# Side-chain replacements in a minibinder against barrier-to-autointegration factor

A tryptophan near the end of the chain marks this site on barrier-to-autointegration factor, a small DNA-binding protein. Its ring belongs to a largely nonpolar surface bordered by lysines.

Target sequence: MTTSQKHRDFVAEPMGQKPVGSLAGIGEVLGKKLEERGFDKAYVVLGQFLVLKKDEDLFREWLKDTCGANAKQSRDCFGCLREWCDAFL

Starting binder sequence: QSAEERAKKRLERILKALESGEKSSDEEFIEEAILYIAALIAAGIPLEPEIKRLIREIIKIIEQ

In silico complex, binder last:
């Protein structure tokens, strides 16, 4: 399994006020859809991830339902948040 | 009181409520606790080891 540079950049430091588009798997199109639903910052998506108890299936389904993420995009975003949490929490 | 001490005290109260079982199945309490943790992360509250430990303990209980 390989990770993108975007993934490595995100997990390398505290997320702070980074936009949702900083998350691996979340590009401009998905990011805009998430922003329209109130998820404009990565930390808001982190909150949802924690509400879903870090469950991969629940989180990836929520992401698909909310912004139309495909299988690769939702897997990348889940892995990014999981690894960030492992490193910083 | 510093911001770090306020965060620590609030996290300690959250953890105590969850550990006692009093609030461990209260979905609104849990959701508010998660939102508070997310806000601390967003505000740049220093990742002091004690604050990180408290956050980890709270998340562990919520995940059960």
């Amino acid at each position: 399994m390989t990770t993108s540079q975007k993934h490595r950049d995100f997990v390398a430091e505290p997320m702070g006020q980074k936009p949702v588009g900083s998350l691996a798997g979340i590009g401009e199109v998905l990011g805009k859809k998430l922003e329209e639903r109130g998820f404009d910052k990565a930390y808001v998506v982190l909150g949802q991830f924690l509400v879903l108890k870090k469950d991969e299936d629940l989180f990836r389904e929520w992401l698909k339902d909310t912004c139309g993420a495909n299988a690769k995009q939702s897997r990348d975003c889940f892995g990014c948040l999981r690894e960030w949490c492992d490193a910083f929490l | 009181q510093s911001a770090e001490e306020r965060a620590k005290k609030r996290l300690e109260r959250i953890l105590k409520a969850l550990e006692s079982g009093e609030k461990s199945s209260d979905e609104e309490f849990i959701e508010e606790a998660i939102l508070y943790i997310a806000a601390l992360i967003a505000a740049g509250i220093p990742l002091e080891p004690e604050i990180k430990r408290l956050i980890r303990e709270i998340i562990k209980i919520i995940e059960q």

The 64-residue binder meets the target with helices 2 and 3. All structures and changes in binding here come from computation, not experiment. Each step is made on the working design, the best so far, and compared with it.

## Step 1: A42R/I59L

Problem: What do arginine in helix 2 and leucine in helix 3 do together?

Solution: A42R/I59L ranks far lower. Binder A42 makes a backbone hydrogen bond with target Q17 and rests against Y43, while binder I59 meets target L50. The variant cannot be placed reliably. Arginine may be too bulky, but neither replacement is tested alone.

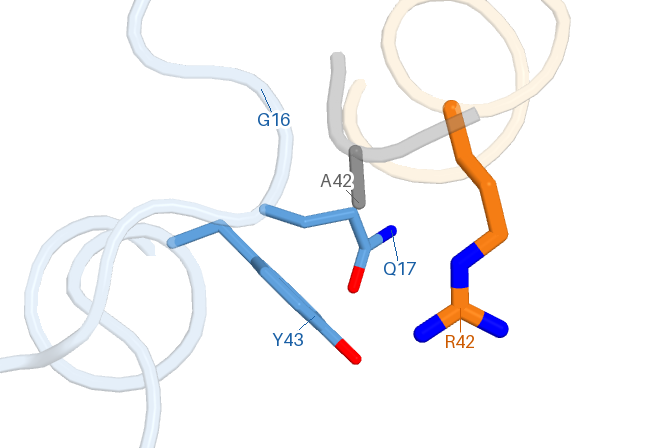
A42R overlaid on the earlier pose, with the old side chain gray, the new one orange and target G16, Q17 and Y43 blue. Throughout, dashed lines are the polar contacts of just the one model drawn; the discussion ignores those that don't recur across predictions.

## Step 2: A38T/I59D

Problem: How do more polar side chains fare in helices 2 and 3?

Solution: Predicted affinity falls sharply with A38T/I59D, and the binding mode is uncertain. Binder A38 grazes target Y43 and G47. Putting a charge where I59 meets target L50 is plausibly costly, though threonine may contribute.

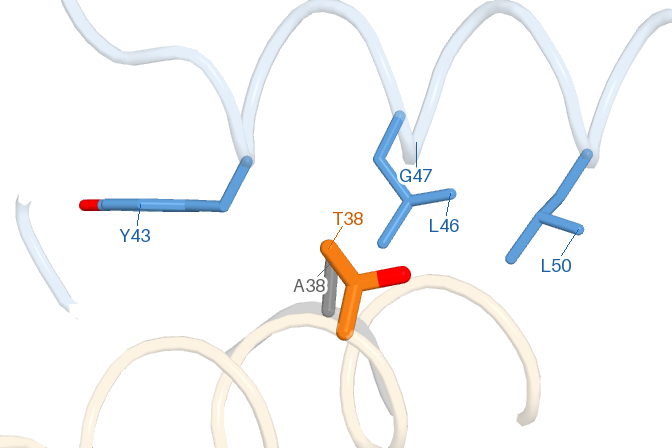
A38T beside target Y43, L46, G47 and L50.

## Step 3: Q64W

Problem: What if the binder ends in tryptophan?

Solution: Q64W ranks much lower and has no dependable placement. The original glutamine only brushes target K53, so its contacts do not explain the drop.

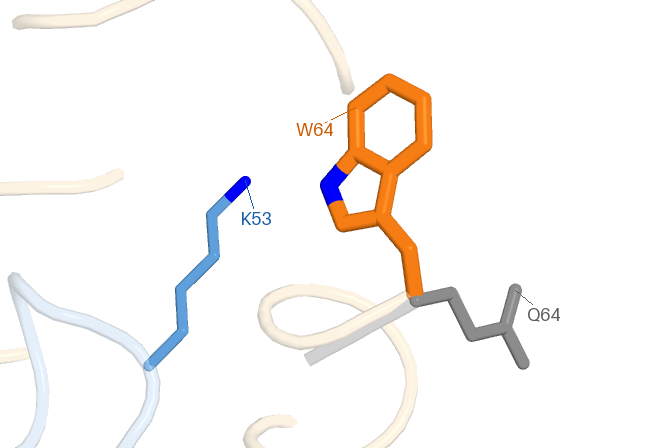
Q64W near target K53.

## Step 4: E63R

Problem: What follows from reversing a charge late in helix 3?

Solution: With E63R, predicted affinity falls steeply. Binder E63 lies against target K53 and K54, forming a salt bridge with K54. The variant's pose is unresolved, but those lysines would probably repel arginine.

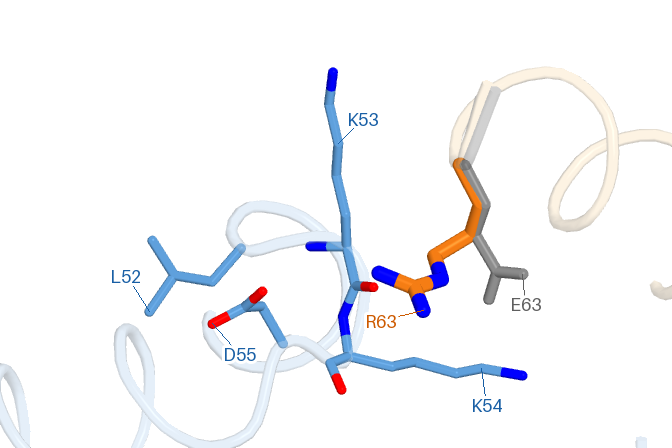
E63R overlaid on the earlier pose, by target K53 and K54.

## Step 5: E31Q/E63D

Problem: What if one glutamate is neutralized and another shortened?

Solution: E31Q/E63D ranks lower. In helix 2, position 31 loses its faint contact with target V51. Binder D63 still touches target K53 but lacks the K54 salt bridge, perhaps for want of reach. Either replacement could be responsible.

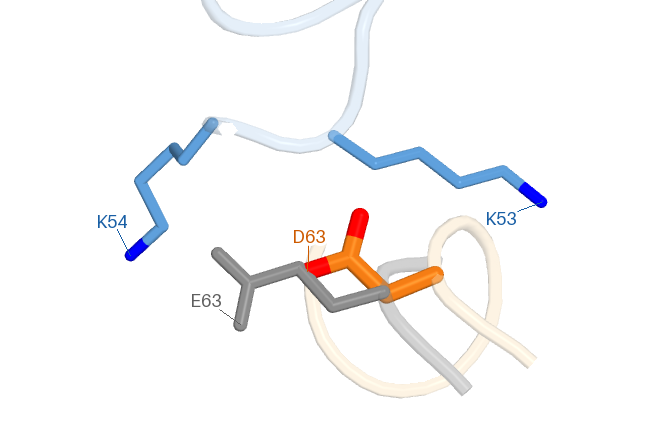
E63D with target K53 and K54.

## Step 6: A42Q

Problem: How does glutamine compare with alanine at binder position 42?

Solution: A42Q ranks far lower. Alanine's fit against target Q17 and Y43 gives way to an uncertain pose. Glutamine is neutral, which suggests that size is the obstacle.

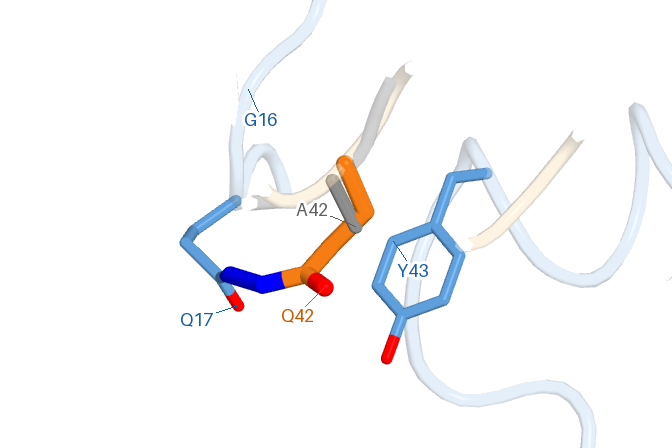
A42Q beside target G16, Q17 and Y43.

## Step 7: R56Y

Problem: What does an aromatic ring do midway along helix 3?

Solution: Predicted affinity falls with R56Y. Binder R56 leans on target L89 and hydrogen-bonds to its backbone. Tyrosine may not reproduce that bond, though the modelled complex is too uncertain to tell.

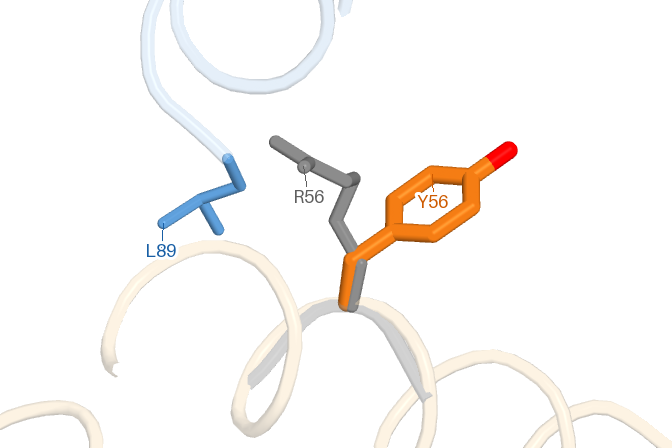
R56Y overlaid on the earlier pose, near target L89.

## Step 8: K52E

Problem: How does an acid fare at position 52 of helix 3?

Solution: K52E ranks lower, without a trustworthy pose. Binder K52 only skims target F88. One possibility is that the target's nearby C-terminus disfavors negative charge.

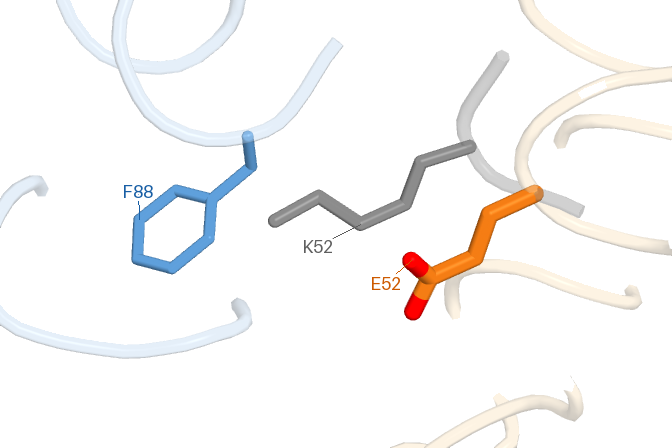
K52E next to target F88.

## Step 9: K52R

Problem: What about arginine at the same position?

Solution: Predicted affinity rises, and K52R enters the working design. Where lysine hardly reached target F88, arginine hydrogen-bonds to the backbone of A87 and F88. Its broad guanidinium group seems to engage this end of the target more fully.

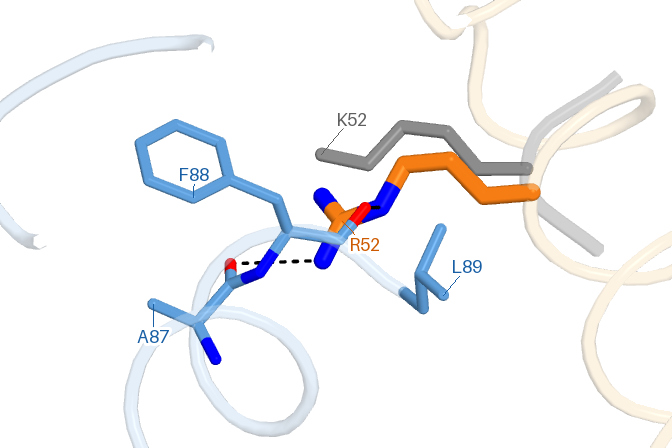
K52R with target A87, F88 and L89.

## Step 10: R56M

Problem: What happens with a flexible, uncharged side chain at binder position 56?

Solution: R56M ranks far lower and cannot be positioned with confidence. Methionine cannot donate arginine's hydrogen bond to the target L89 backbone. Together with R56Y, this suggests a need for a long, positively charged donor.

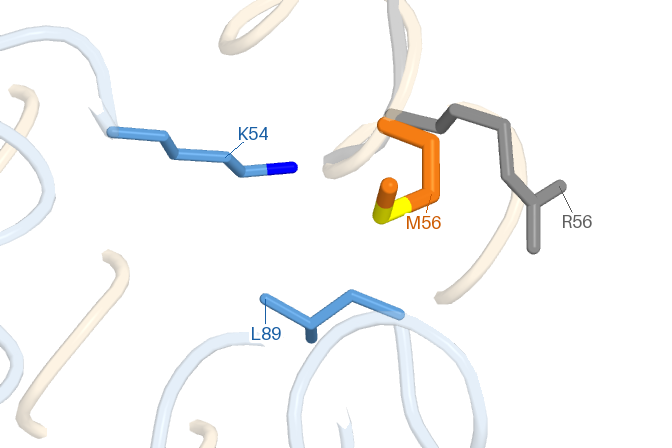
R56M overlaid on the earlier pose, with target K54 and L89.

## Step 11: I34F

Problem: How does a larger nonpolar residue fare in helix 2?

Solution: I34F ranks lower. Like isoleucine, phenylalanine touches target L50 and V51, but it loses G47. Binder L35 gains target V44, and binder A38 gains Y43 and L46, while binder I41 and I59 lose target M15 and L50, respectively. The ring appears to shift how the binder sits.

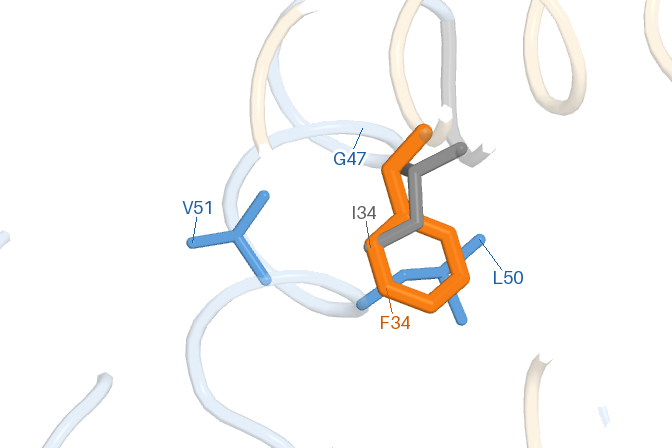
I34F against target G47, L50 and V51.

## Step 12: A42K

Problem: What does lysine do at binder position 42?

Solution: Predicted affinity falls a long way with A42K. No reliable arrangement replaces alanine's contacts with target Q17 and Y43. As with arginine and glutamine, crowding is a likely cause.

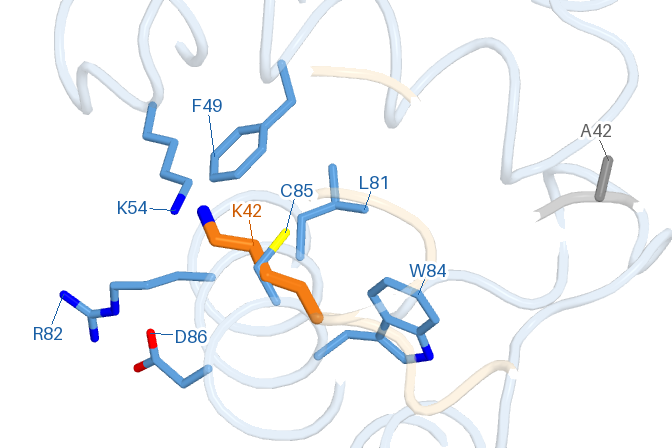
A42K overlaid on the earlier pose, with target residues including F49, K54 and W84.

## Step 13: A42G

Problem: What if that position has no side chain?

Solution: A42G ranks far higher and joins K52R in the working design. Glycine keeps the backbone hydrogen bond with target Q17 and gives up the Y43 contact. Even a methyl group may crowd this spot, or glycine may allow a more comfortable backbone shape.

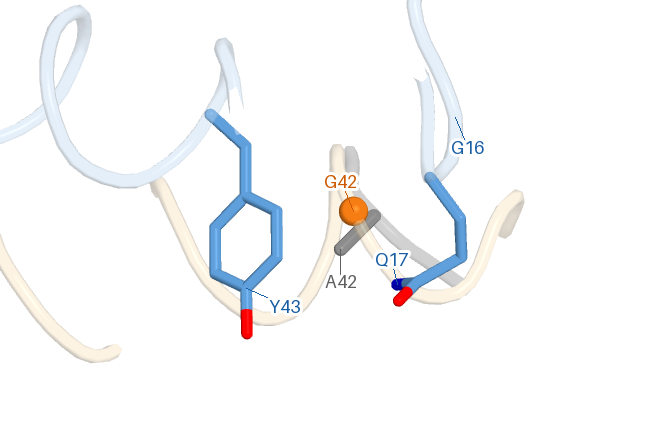
A42G beside target G16, Q17 and Y43.

## Step 14: E63V

Problem: How does valine compare with glutamate at binder position 63?

Solution: E63V ranks much lower. Valine still lies against target K53 and K54 but cannot form the salt bridge, so charge appears to matter more here than contact alone.

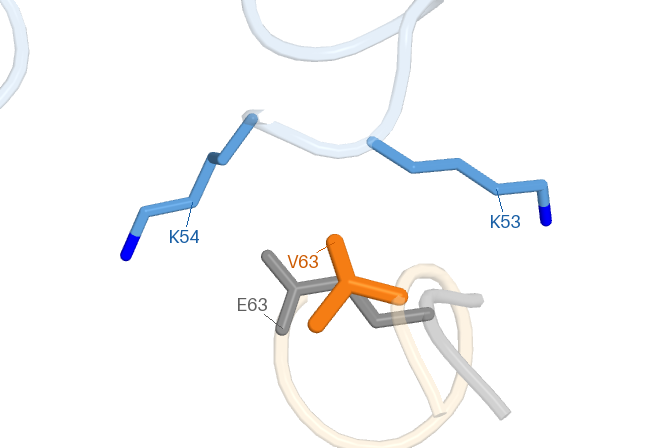
E63V with target K53 and K54.

## Step 15: I41S

Problem: What does a small polar residue do at position 41 of helix 2?

Solution: I41S brings a large fall in predicted affinity. Isoleucine nestles among target M15, L46, W84 and L89. Of these, serine keeps only W84, and binder I59 also loses target L50. A new backbone-to-backbone hydrogen bond with target G16 apparently cannot repay the lost nonpolar burial.

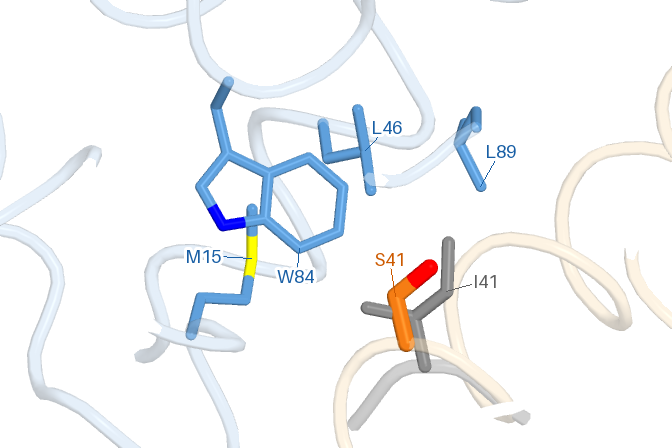
I41S among target M15, L46, W84 and L89.

## Step 16: I30K/I34A

Problem: What if two helix 2 isoleucines become lysine and alanine?

Solution: I30K/I34A ranks higher, and both are carried forward. Binder A34 keeps target L50 and V51 but releases G47. Position 30, previously without steady contact, now puts a like charge near target K53. Elsewhere, binder E27 gains a salt bridge with K53, while binder E31 and L35 settle against target V51 and G47, respectively. Alanine may let the helix seat better, but neither replacement can be credited alone.

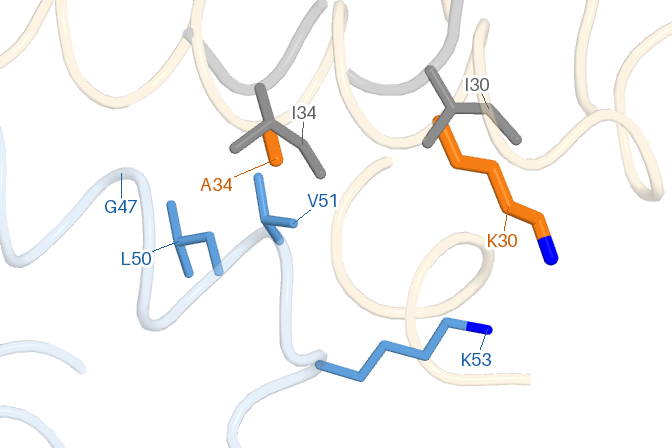
I30K/I34A with target G47, L50, V51 and K53.

## Step 17: A38F/I59M

Problem: How do phenylalanine in helix 2 and methionine in helix 3 fare together?

Solution: Predicted affinity falls heavily with A38F/I59M, leaving the pose in doubt. In the working design, A38 touches target L46 and I59 touches target L50. A ring may not fit in alanine's space, although methionine's share is unknown.

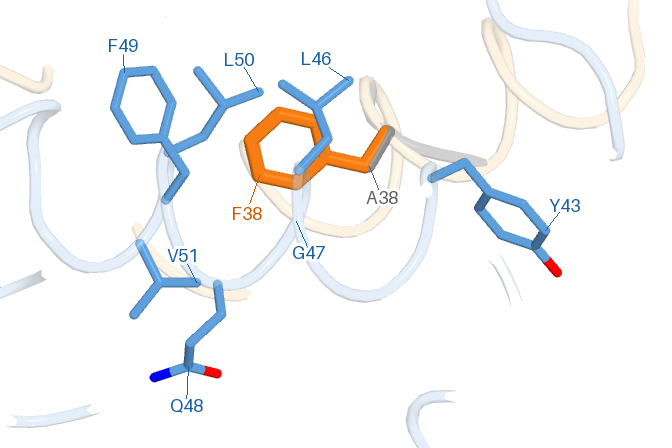
A38F overlaid on the earlier pose, near target Y43, L46, G47 and L50.

## Step 18: R52L

Problem: What happens when binder position 52 becomes nonpolar?

Solution: R52L ranks about level, so the working design keeps arginine. Leucine trades the hydrogen bond to the target F88 backbone for contact with L89, which binder I55 no longer touches. Nonpolar contact may substitute for the polar one.

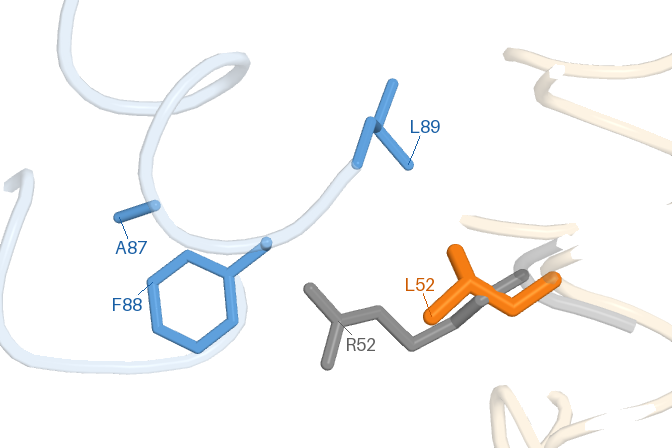
R52L beside target A87, F88 and L89.

## I30K/I34A/A42G/K52R and what the target wants

The best design overall carries I30K/I34A/A42G/K52R. It ranks far higher than the start, and its interface is predicted with confidence.

Final binder sequence: QSAEERAKKRLERILKALESGEKSSDEEFKEEAALYIAALIGAGIPLEPEIRRLIREIIKIIEQ

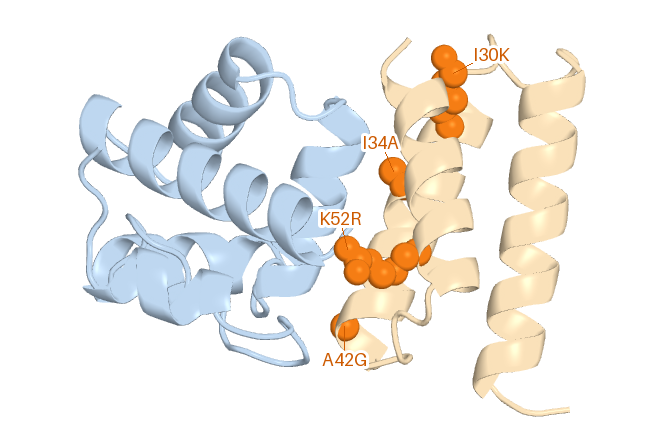
The final complex, with the target pale blue, the binder pale orange and the side chains changed by I30K/I34A/A42G/K52R as orange spheres.

The predictions favor a close-fitting helix 2. Binder I41 supplies a branched nonpolar side chain to the patch around target W84, and position 42 does best as glycine, beside target Q17. Alanine appears to suit binder positions 34 and 38, and isoleucine position 59 against target L50, although that evidence comes mostly from paired replacements.

Along helix 3, they favor glutamate at 63 to pair with target K54, and arginine at 56 to reach the target L89 backbone. Binder position 52 accepts arginine or leucine, each engaging the target's last residues in its own way.

The choices to avoid, by these predictions, are long side chains at binder position 42, phenylalanine at 34, serine at 41, an acid at 52, tryptophan at 64, and giving up R56 or E63.